The target is a LuxR family two component transcriptional regulator from Chitinophagaceae.

Target sequence: MKIILADDHNVLRKGLIMILEKAFPSAEIEEVSEGTDLIKKVMKQKWDIIISDISMPGLSGIDAIKQIKDISPHIPILVLSTHAPEQYALRAIRAGASGYLTKESAPEELLTAINTLLRGKKYITPEVAEILAEAYGDDFEKAPHEQLSDREFQVLQLIIKGKTISEISEALSLSVNTISTYKARILSKMHVHNNAELIKYAIDNNLM

Starting nanobody, numbered sequentially along the chain: EVQLVESGGGLVQAGGSLRLSCVASGITISTRAMAWYRQPPGNERDWVATIYRGIIGYADSVKGRFTVSRDNAKNTLYLQMNSLEPEDTATYYCWDQRSDIWGQGTLVTVSS

Folding the sequences together gives this model.
């Protein structure tokens, strides 16, 4: 069995590998810390499970999911995130993810999720199932933040956390000019004029 | 039905060059993650190179000597092998990651 774990947080990544080695002693487990390296590993060989942080350097986690599914549509992808599960879980599942865990719950839920995915099933918690059910029923009345592209939403989340344009540029490996363009699009689509209004919107809509 | 057919193998002296071809049918290679592997006599298959759109990877043992490319109009994957060494002697296979289909292979023999 071949498992790849992609996460830029060294302590969590090592802890999860220990859990996997104990549960699957004959498994071949590889690790990467960047989205581009994950794609290269998927190009190179078949994998039985991919476990990926959504917030790695280089390539957006949502874009990585899309590329992996374009390369190999049947590989189950388990996404790990520190973000609130609502909107990120929806976008991850729409991109082709097979399951979604928070990093906080991953040590307790990882093996259950993996066994579910190995049986060809999705790992959908009740919280995520509720989010999916609401999105399915409400396609024509989406909130402004739900209409953002995946990259715009990623930039919004970093702005809400108080990151500067320069910090976002570094975190996403995009130019400052590109981040400024995304911010302008976010402000336009959200019908707000500045970061203070974005933060107020985020509080009012449970995005923080 | 996916089919991959390798050609271009043969006997070459050390320091020489060969270009391998893999003609694909049943898929459009421009959208696929494709790879070259090789199997030295009496050994397991080893990864050589991968290509997916603009992303290319090489095994350390072939970096700088081998180049993977494709011709989308001919639906053909190439492996240009330069500065060949006797250790490059192997049967070379192309592989489509998505279908898990392998070609029949083409033998490359590099003599001293």
């Amino acid at each position: 069995m071949k498992i790849i774990l992609a996460d830029d947080h060294n302590v969590l990544r090592k802890g999860l590998i220990m859990i996997l080695e104990k549960a699957f002693p004959s498994a071949e487990i590889e690790e990467v810390s960047e989205g581009t390296d994950l794609i290269k590993k998927v190009m190179k060989q078949k994998w039985d499970i991919i476990i990926s942080d959504i917030s790695m350097p280089g390539l957006s986690g949502i874009d990585a999911i899309k590329q992996i599914k374009d390369i190999s549509p049947h590989i189950p992808i388990l996404v790990l995130s520190t973000h609130a599960p609502e909107q990120y879980a929806l976008r991850a599942i729409r991109a082709g993810a097979s399951g979604y865990l928070t990093k906080e719950s991953a040590p307790e839920e990882l093996l259950t999720a993996i066994n579910t995915l190995l049986r060809g099933k999705k790992y959908i918690t009740p919280e995520v199932a509720e989010i999916l059910a609401e999105a399915y029923g409400d396609d024509f009345e989406k909130a402004p933040h739900e209409q953002l592209s995946d990259r715009e939403f990623q930039v919004l989340q970093l702005i809400i956390k108080g990151k500067t344009i320069s910090e976002i540029s570094e975190a996403l490996s995009l130019s400052v000019n590109t981040i400024s363009t995304y911010k302008a699009r976010i402000l336009s689509k959200m019908h707000v004029h500045n970061n203070a209004e974005l933060i107020k919107y985020a509080i009012d809509n449970n995005l923080m | 039905e996916v089919q991959l057919v390798e050609s271009g193998g043969g006997l070459v002296q050390a320091g020489g060059s060969l270009r391998l071809s893999c003609v694909a049918s049943g898929i459009t290679i421009s959208t696929r993650a494709m790879a070259w592997y090789r199997q030295p006599p009496g050994n397991e298959r080893d990864w050589v190179a991968t290509i997916y759109r603009g992303i290319i990877g090489y095994a350390d043992s072939v970096k700088g000597r081998f180049t993977v490319s494709r011709d989308n109009a001919k639906n053909t994957l190439y492996l240009q092998m330069n500065s060949l060494e006797p250790e490059d002697t192997a049967t070379y296979y192309c592989w489509d990651q998505r279908s898990d289909i392998w070609g029949q292979g083409t033998l490359v023999t590099v003599s001293s």

All structures and binding effects described here were computed rather than measured.

## Round 1

The CDR3 edits p.Gln97Gly and p.Asp100Asn sent computed binding far below that of the starting design. Binder Gln97 had hydrogen-bonded to the backbone of target Val42 and Gln45, while binder Asp100 rested against target Lys46. The variant could not be placed reliably. Glycine has no side chain to make those bonds, a plausible cause, though the edits were not separated.

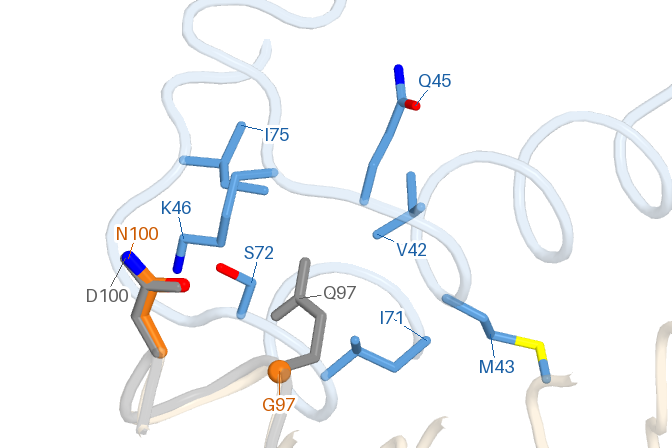
Edits p.Gln97Gly and p.Asp100Asn with target Val42, Gln45 and Lys46, showing old side chains in gray, new ones in orange and target residues in blue. Dashes in these pictures mark polar contacts in a single prediction; the discussion ignores those that don't recur across predictions.

## Round 2

With p.Tyr52Asp, p.Ile55Leu and p.Ile56Lys in CDR2, the nanobody was expected to be a much weaker binder. Its Tyr52 had lain against target Met43 and Ile71 and hydrogen-bonded to Asp70. Binder Ile55 also touched that methionine, whereas Ile56 had no consistent partner. No dependable complex emerged, perhaps because aspartate removed the ring and brought a negative charge near the target's carboxylate.

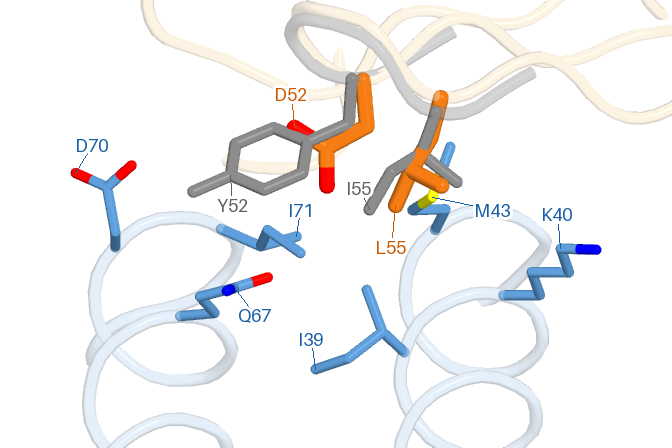
Edits p.Ile55Leu and p.Tyr52Asp with target Met43, Asp70 and Ile71.

## Round 3

Combining p.Ala33Ser, p.Ile55Thr and p.Gln97Gly lowered computed binding sharply. Ala33, in the binder's CDR1, had sat against target Met43 and Ile71, nonpolar neighbors that may not suit a hydroxyl. The variant's position was uncertain, and the loss of the hydrogen-bonding side chain at binder position 97 was again a suspect.

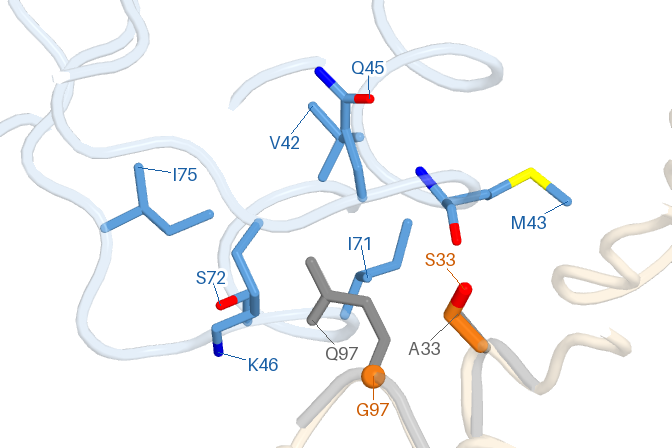
Edits p.Gln97Gly and p.Ala33Ser with target Val42, Met43, Gln45 and Ile71.

## Round 4

After p.Thr50Leu, p.Ile56Tyr and p.Arg98Gln, computed binding went down steeply. Binder Thr50 had contacted target Met43 and Lys44, and binder Arg98 had leaned on target Pro73. Leucine may have been too bulky beside the target helix, but there was no trustworthy complex in which to check.

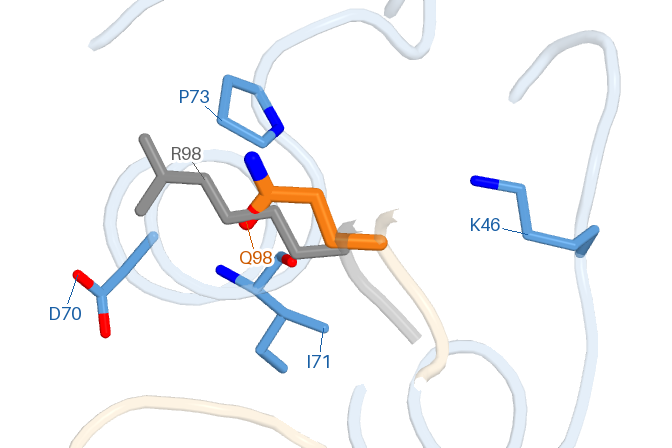
Edit p.Arg98Gln with target Lys46, Ile71 and Pro73.

## Round 5

The edits p.Ser30Glu, p.Tyr52Trp and p.Arg98Lys gave what was expected to be a weaker binder. Binder Trp52 kept the tyrosine's contacts and spread further, onto target Ile39 and Gln67. Binder Lys98 still met target Pro73, and position 30 in CDR1 still had no steady partner. These contacts did not explain the decline: touching more of a target need not improve a prediction.

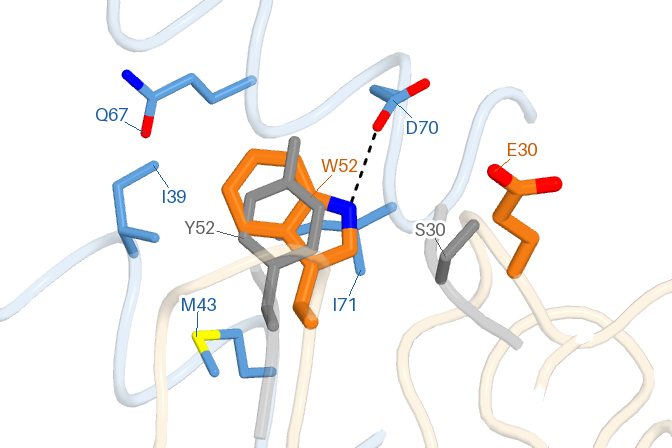
Edits p.Tyr52Trp and p.Ser30Glu with target Ile39, Met43, Gln67, Asp70 and Ile71.

## Round 6

Pairing p.Ala33Leu with p.Gln97Val brought a large drop in computed binding and left no clear binding geometry. Leucine may have crowded target Met43 and Ile71 where alanine had fitted, and valine could not replace glutamine's side-chain hydrogen bonds. The starting sequence remained the working design.

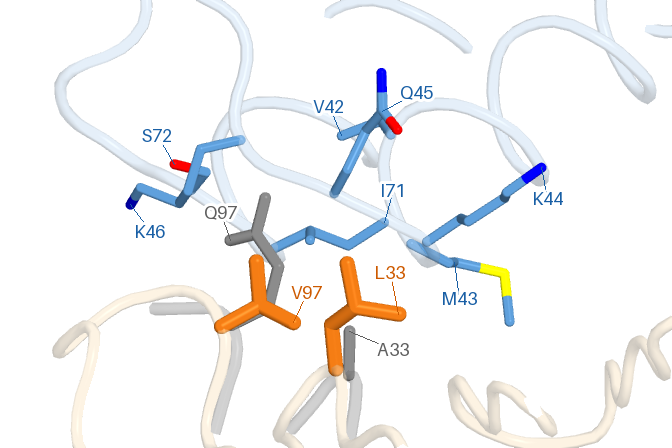
Edits p.Gln97Val and p.Ala33Leu with target Val42, Met43, Gln45 and Ile71.

## Round 7

With p.Ile55Thr and p.Gln97His, computed binding went up, and both edits entered the working design. Binder Thr55 kept the contact with target Met43. Binder His97 preserved the hydrogen bonds to the backbone of target Val42 and Gln45. Its own backbone no longer bonded to target Lys46, but it packed against Met43, Gln45 and Lys46 as well as Ile71.

Histidine offers hydrogen-bonding nitrogens on a flat ring, so it may have filled this site more fully while doing glutamine's polar job. Its contribution could not be separated from the threonine's.

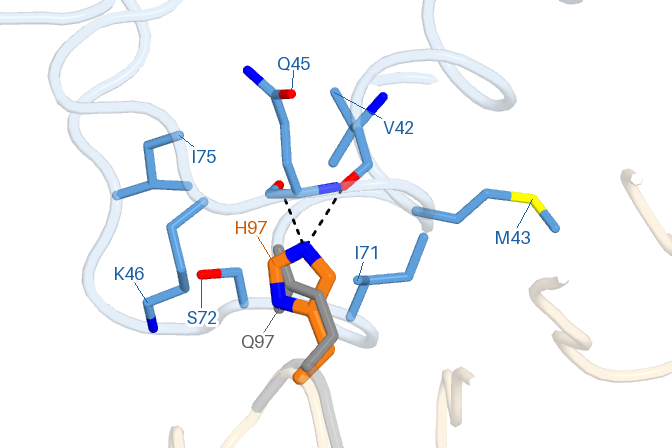
Edit p.Gln97His with target Val42, Met43, Gln45, Lys46 and Ile71.

## Round 8

The variant carrying p.Tyr52Thr and p.His97Tyr was expected to be a far weaker binder than the new working design. Its placement was unresolved. Threonine probably covered less of target Met43 and Ile71, and tyrosine may have been too long to reproduce histidine's bonds to the target backbone.

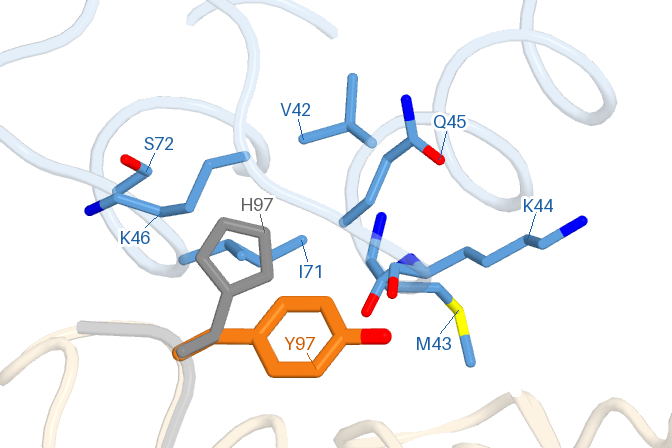
Edit p.His97Tyr with target Val42, Gln45 and Lys46.

## Round 9

Next came p.Tyr52Glu and p.Ile56Val, and computed binding fell heavily, with no convincing complex. Binder Ile56 had only grazed target Met43, making position 52 the likelier cause. As in round 2, an acid replaced a ring beside target Asp70, where like charges could repel.

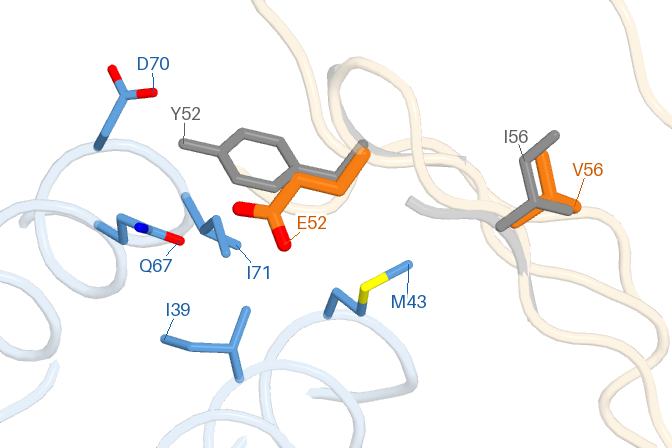
Edits p.Tyr52Glu and p.Ile56Val with target Met43, Asp70 and Ile71.

## Round 10

Together, p.Thr50Ile and p.His97Val yielded a much weaker predicted binder. Binder Thr50 had touched target Met43, and binder His97 had bonded to the neighboring target backbone. The new contacts could not be assigned, but both edits removed polar groups, and valine would be unable to keep histidine's hydrogen bonds.

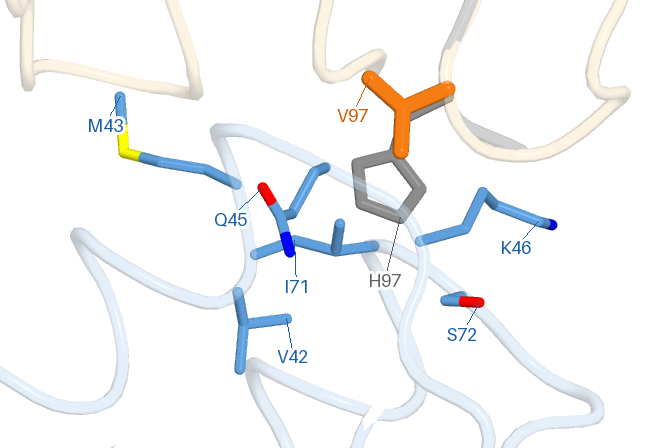
Edit p.His97Val with target Val42, Met43 and Gln45.

## Round 11

The CDR2 edits p.Tyr52Ala, p.Ile56Leu and p.Gly57Ser greatly reduced computed binding, leaving the nanobody's orientation in doubt. Binder Ile56 and Gly57 had merely brushed target Met43. Losing the ring that covered target Met43 and Ile71 was the simplest explanation, although replacing glycine could also have strained the binder's backbone.

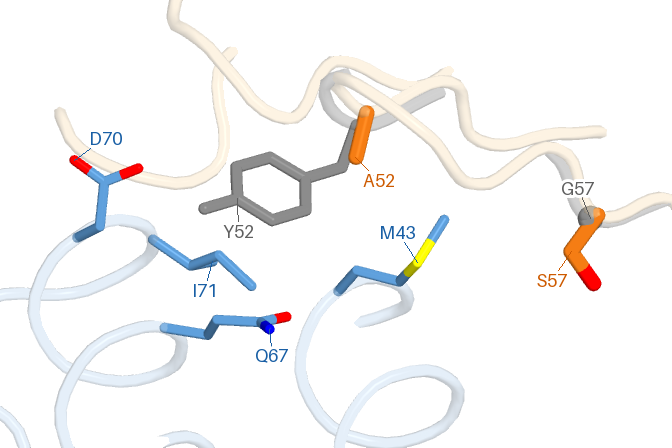
Edits p.Tyr52Ala and p.Gly57Ser with target Met43, Asp70 and Ile71.

## Round 12

With p.Tyr52Arg, p.Thr55Ala and p.His97Arg, the design was expected to be a far weaker binder. All three original residues had touched target Met43, and no reliable arrangement replaced them. Long, charged arginines may have been poor substitutes for rings on this partly nonpolar surface, especially near target Lys46.

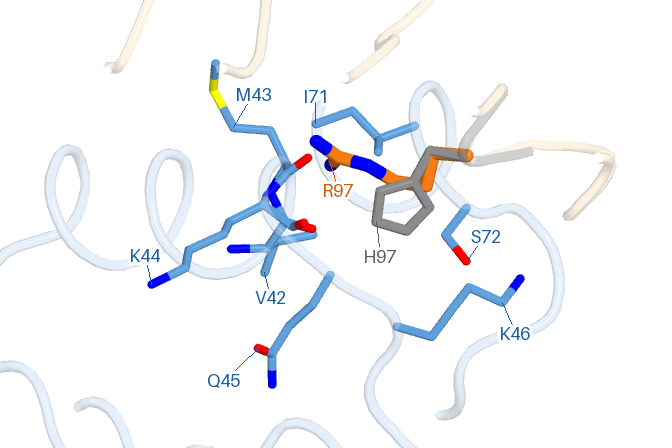
Edit p.His97Arg with target Val42, Met43, Gln45 and Lys46.

## Round 13

The edits p.Thr50Ser, p.Tyr52Phe and p.Arg98Tyr raised computed binding by a large margin, and all three joined the working design. Binder Ser50 stayed against target Met43 and gained a hydrogen bond to its backbone. Binder Phe52 gave up the hydrogen bond to target Asp70 but packed against that residue and Gln67, in addition to Met43 and Ile71. Binder Tyr98 took over the contact with target Pro73.

Shedding threonine's methyl group may have let the hydroxyl reach the backbone, and aromatic rings often pack well on proline. No single edit could be credited, but the hydroxyl at binder position 52 was dispensable in this combination.

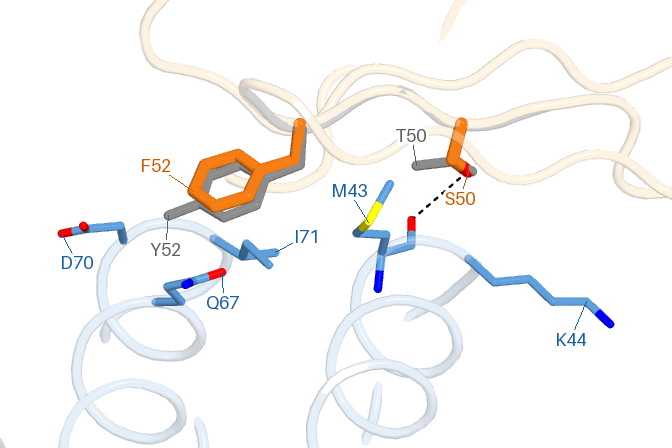
Edits p.Tyr52Phe and p.Thr50Ser with target Met43, Gln67, Asp70 and Ile71.

## Round 14

After p.His97Asp and p.Asp100Tyr, computed binding dropped far below that of the working design. Binder Asp100 had formed a salt bridge with target Lys46, which tyrosine could not maintain. Aspartate at binder position 97 lacked both histidine's ring and its side-chain hydrogen-bond donor. Either loss might explain why no credible complex was found.

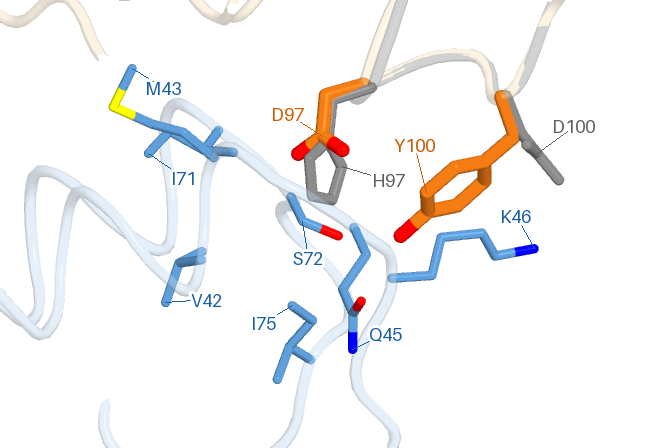
Edits p.His97Asp and p.Asp100Tyr with target Val42, Gln45 and Lys46.

## Round 15

The pair p.Thr28Arg and p.Phe52Ser was expected to make a much weaker binder. Binder position 28 had no steady contact before or after. Binder Ser52 hydrogen-bonded to target Asp70 but lost the ring's packing, and the nanobody shifted. Among other changes, its Asp60 gained a salt bridge with target Lys40, while its Ser50 lost the bond to target Met43. New polar contacts apparently could not make up for the ring, and neither edit was kept.

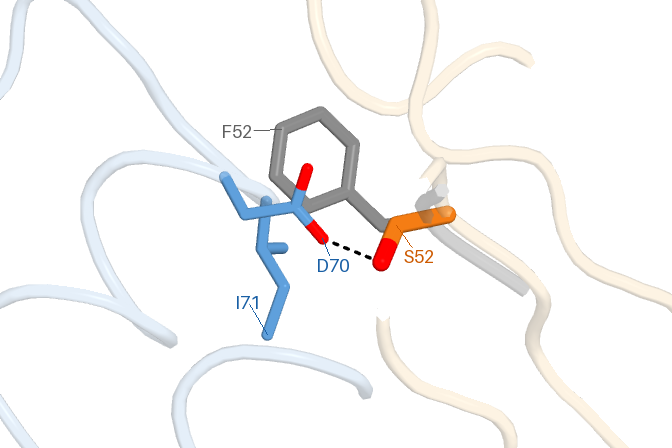
Edit p.Phe52Ser with target Asp70 and Ile71.

## What the predictions favor

The best design came from round 13 and carried p.Thr50Ser, p.Tyr52Phe, p.Ile55Thr, p.Gln97His and p.Arg98Tyr. It was expected to be a far stronger binder than the start, with moderate confidence in its modelled interface.

Final sequence: EVQLVESGGGLVQAGGSLRLSCVASGITISTRAMAWYRQPPGNERDWVASIFRGTIGYADSVKGRFTVSRDNAKNTLYLQMNSLEPEDTATYYCWDHYSDIWGQGTLVTVSS

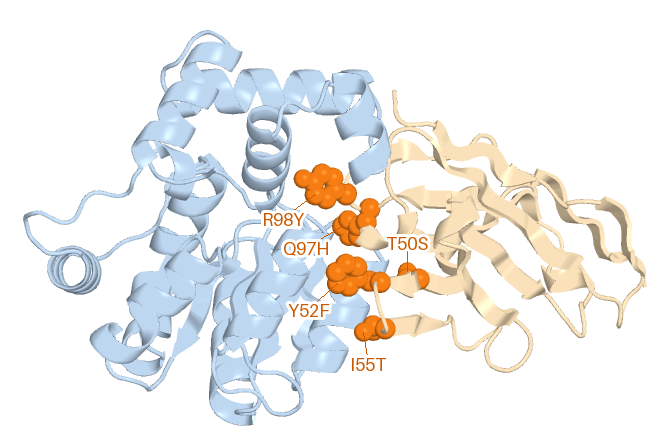
The final complex, with the target in pale blue, the binder in pale orange and side chains that differ from the start as orange spheres.

The predictions favored two binder rings around target Met43 and Ile71: phenylalanine at position 52 for packing, and histidine at 97 for packing plus hydrogen bonds to the target backbone. Around them, the best design had small residues at 33, 50 and 55, including a serine that bonded to the target helix, and an aromatic residue at 98 against target Pro73. Binder Arg53 and Asp100 paired with the opposite charges of target Asp70 and Lys46, while binder Tyr37, Trp47 and Trp95 lined the target from Lys44 to Lys46.

The predictions disfavored variants with small or charged residues at binder position 52, bulky aliphatic residues at 33 or 50, or glycine, valine, tyrosine, arginine or aspartate at 97. Because every round combined edits, these preferences remain inferences.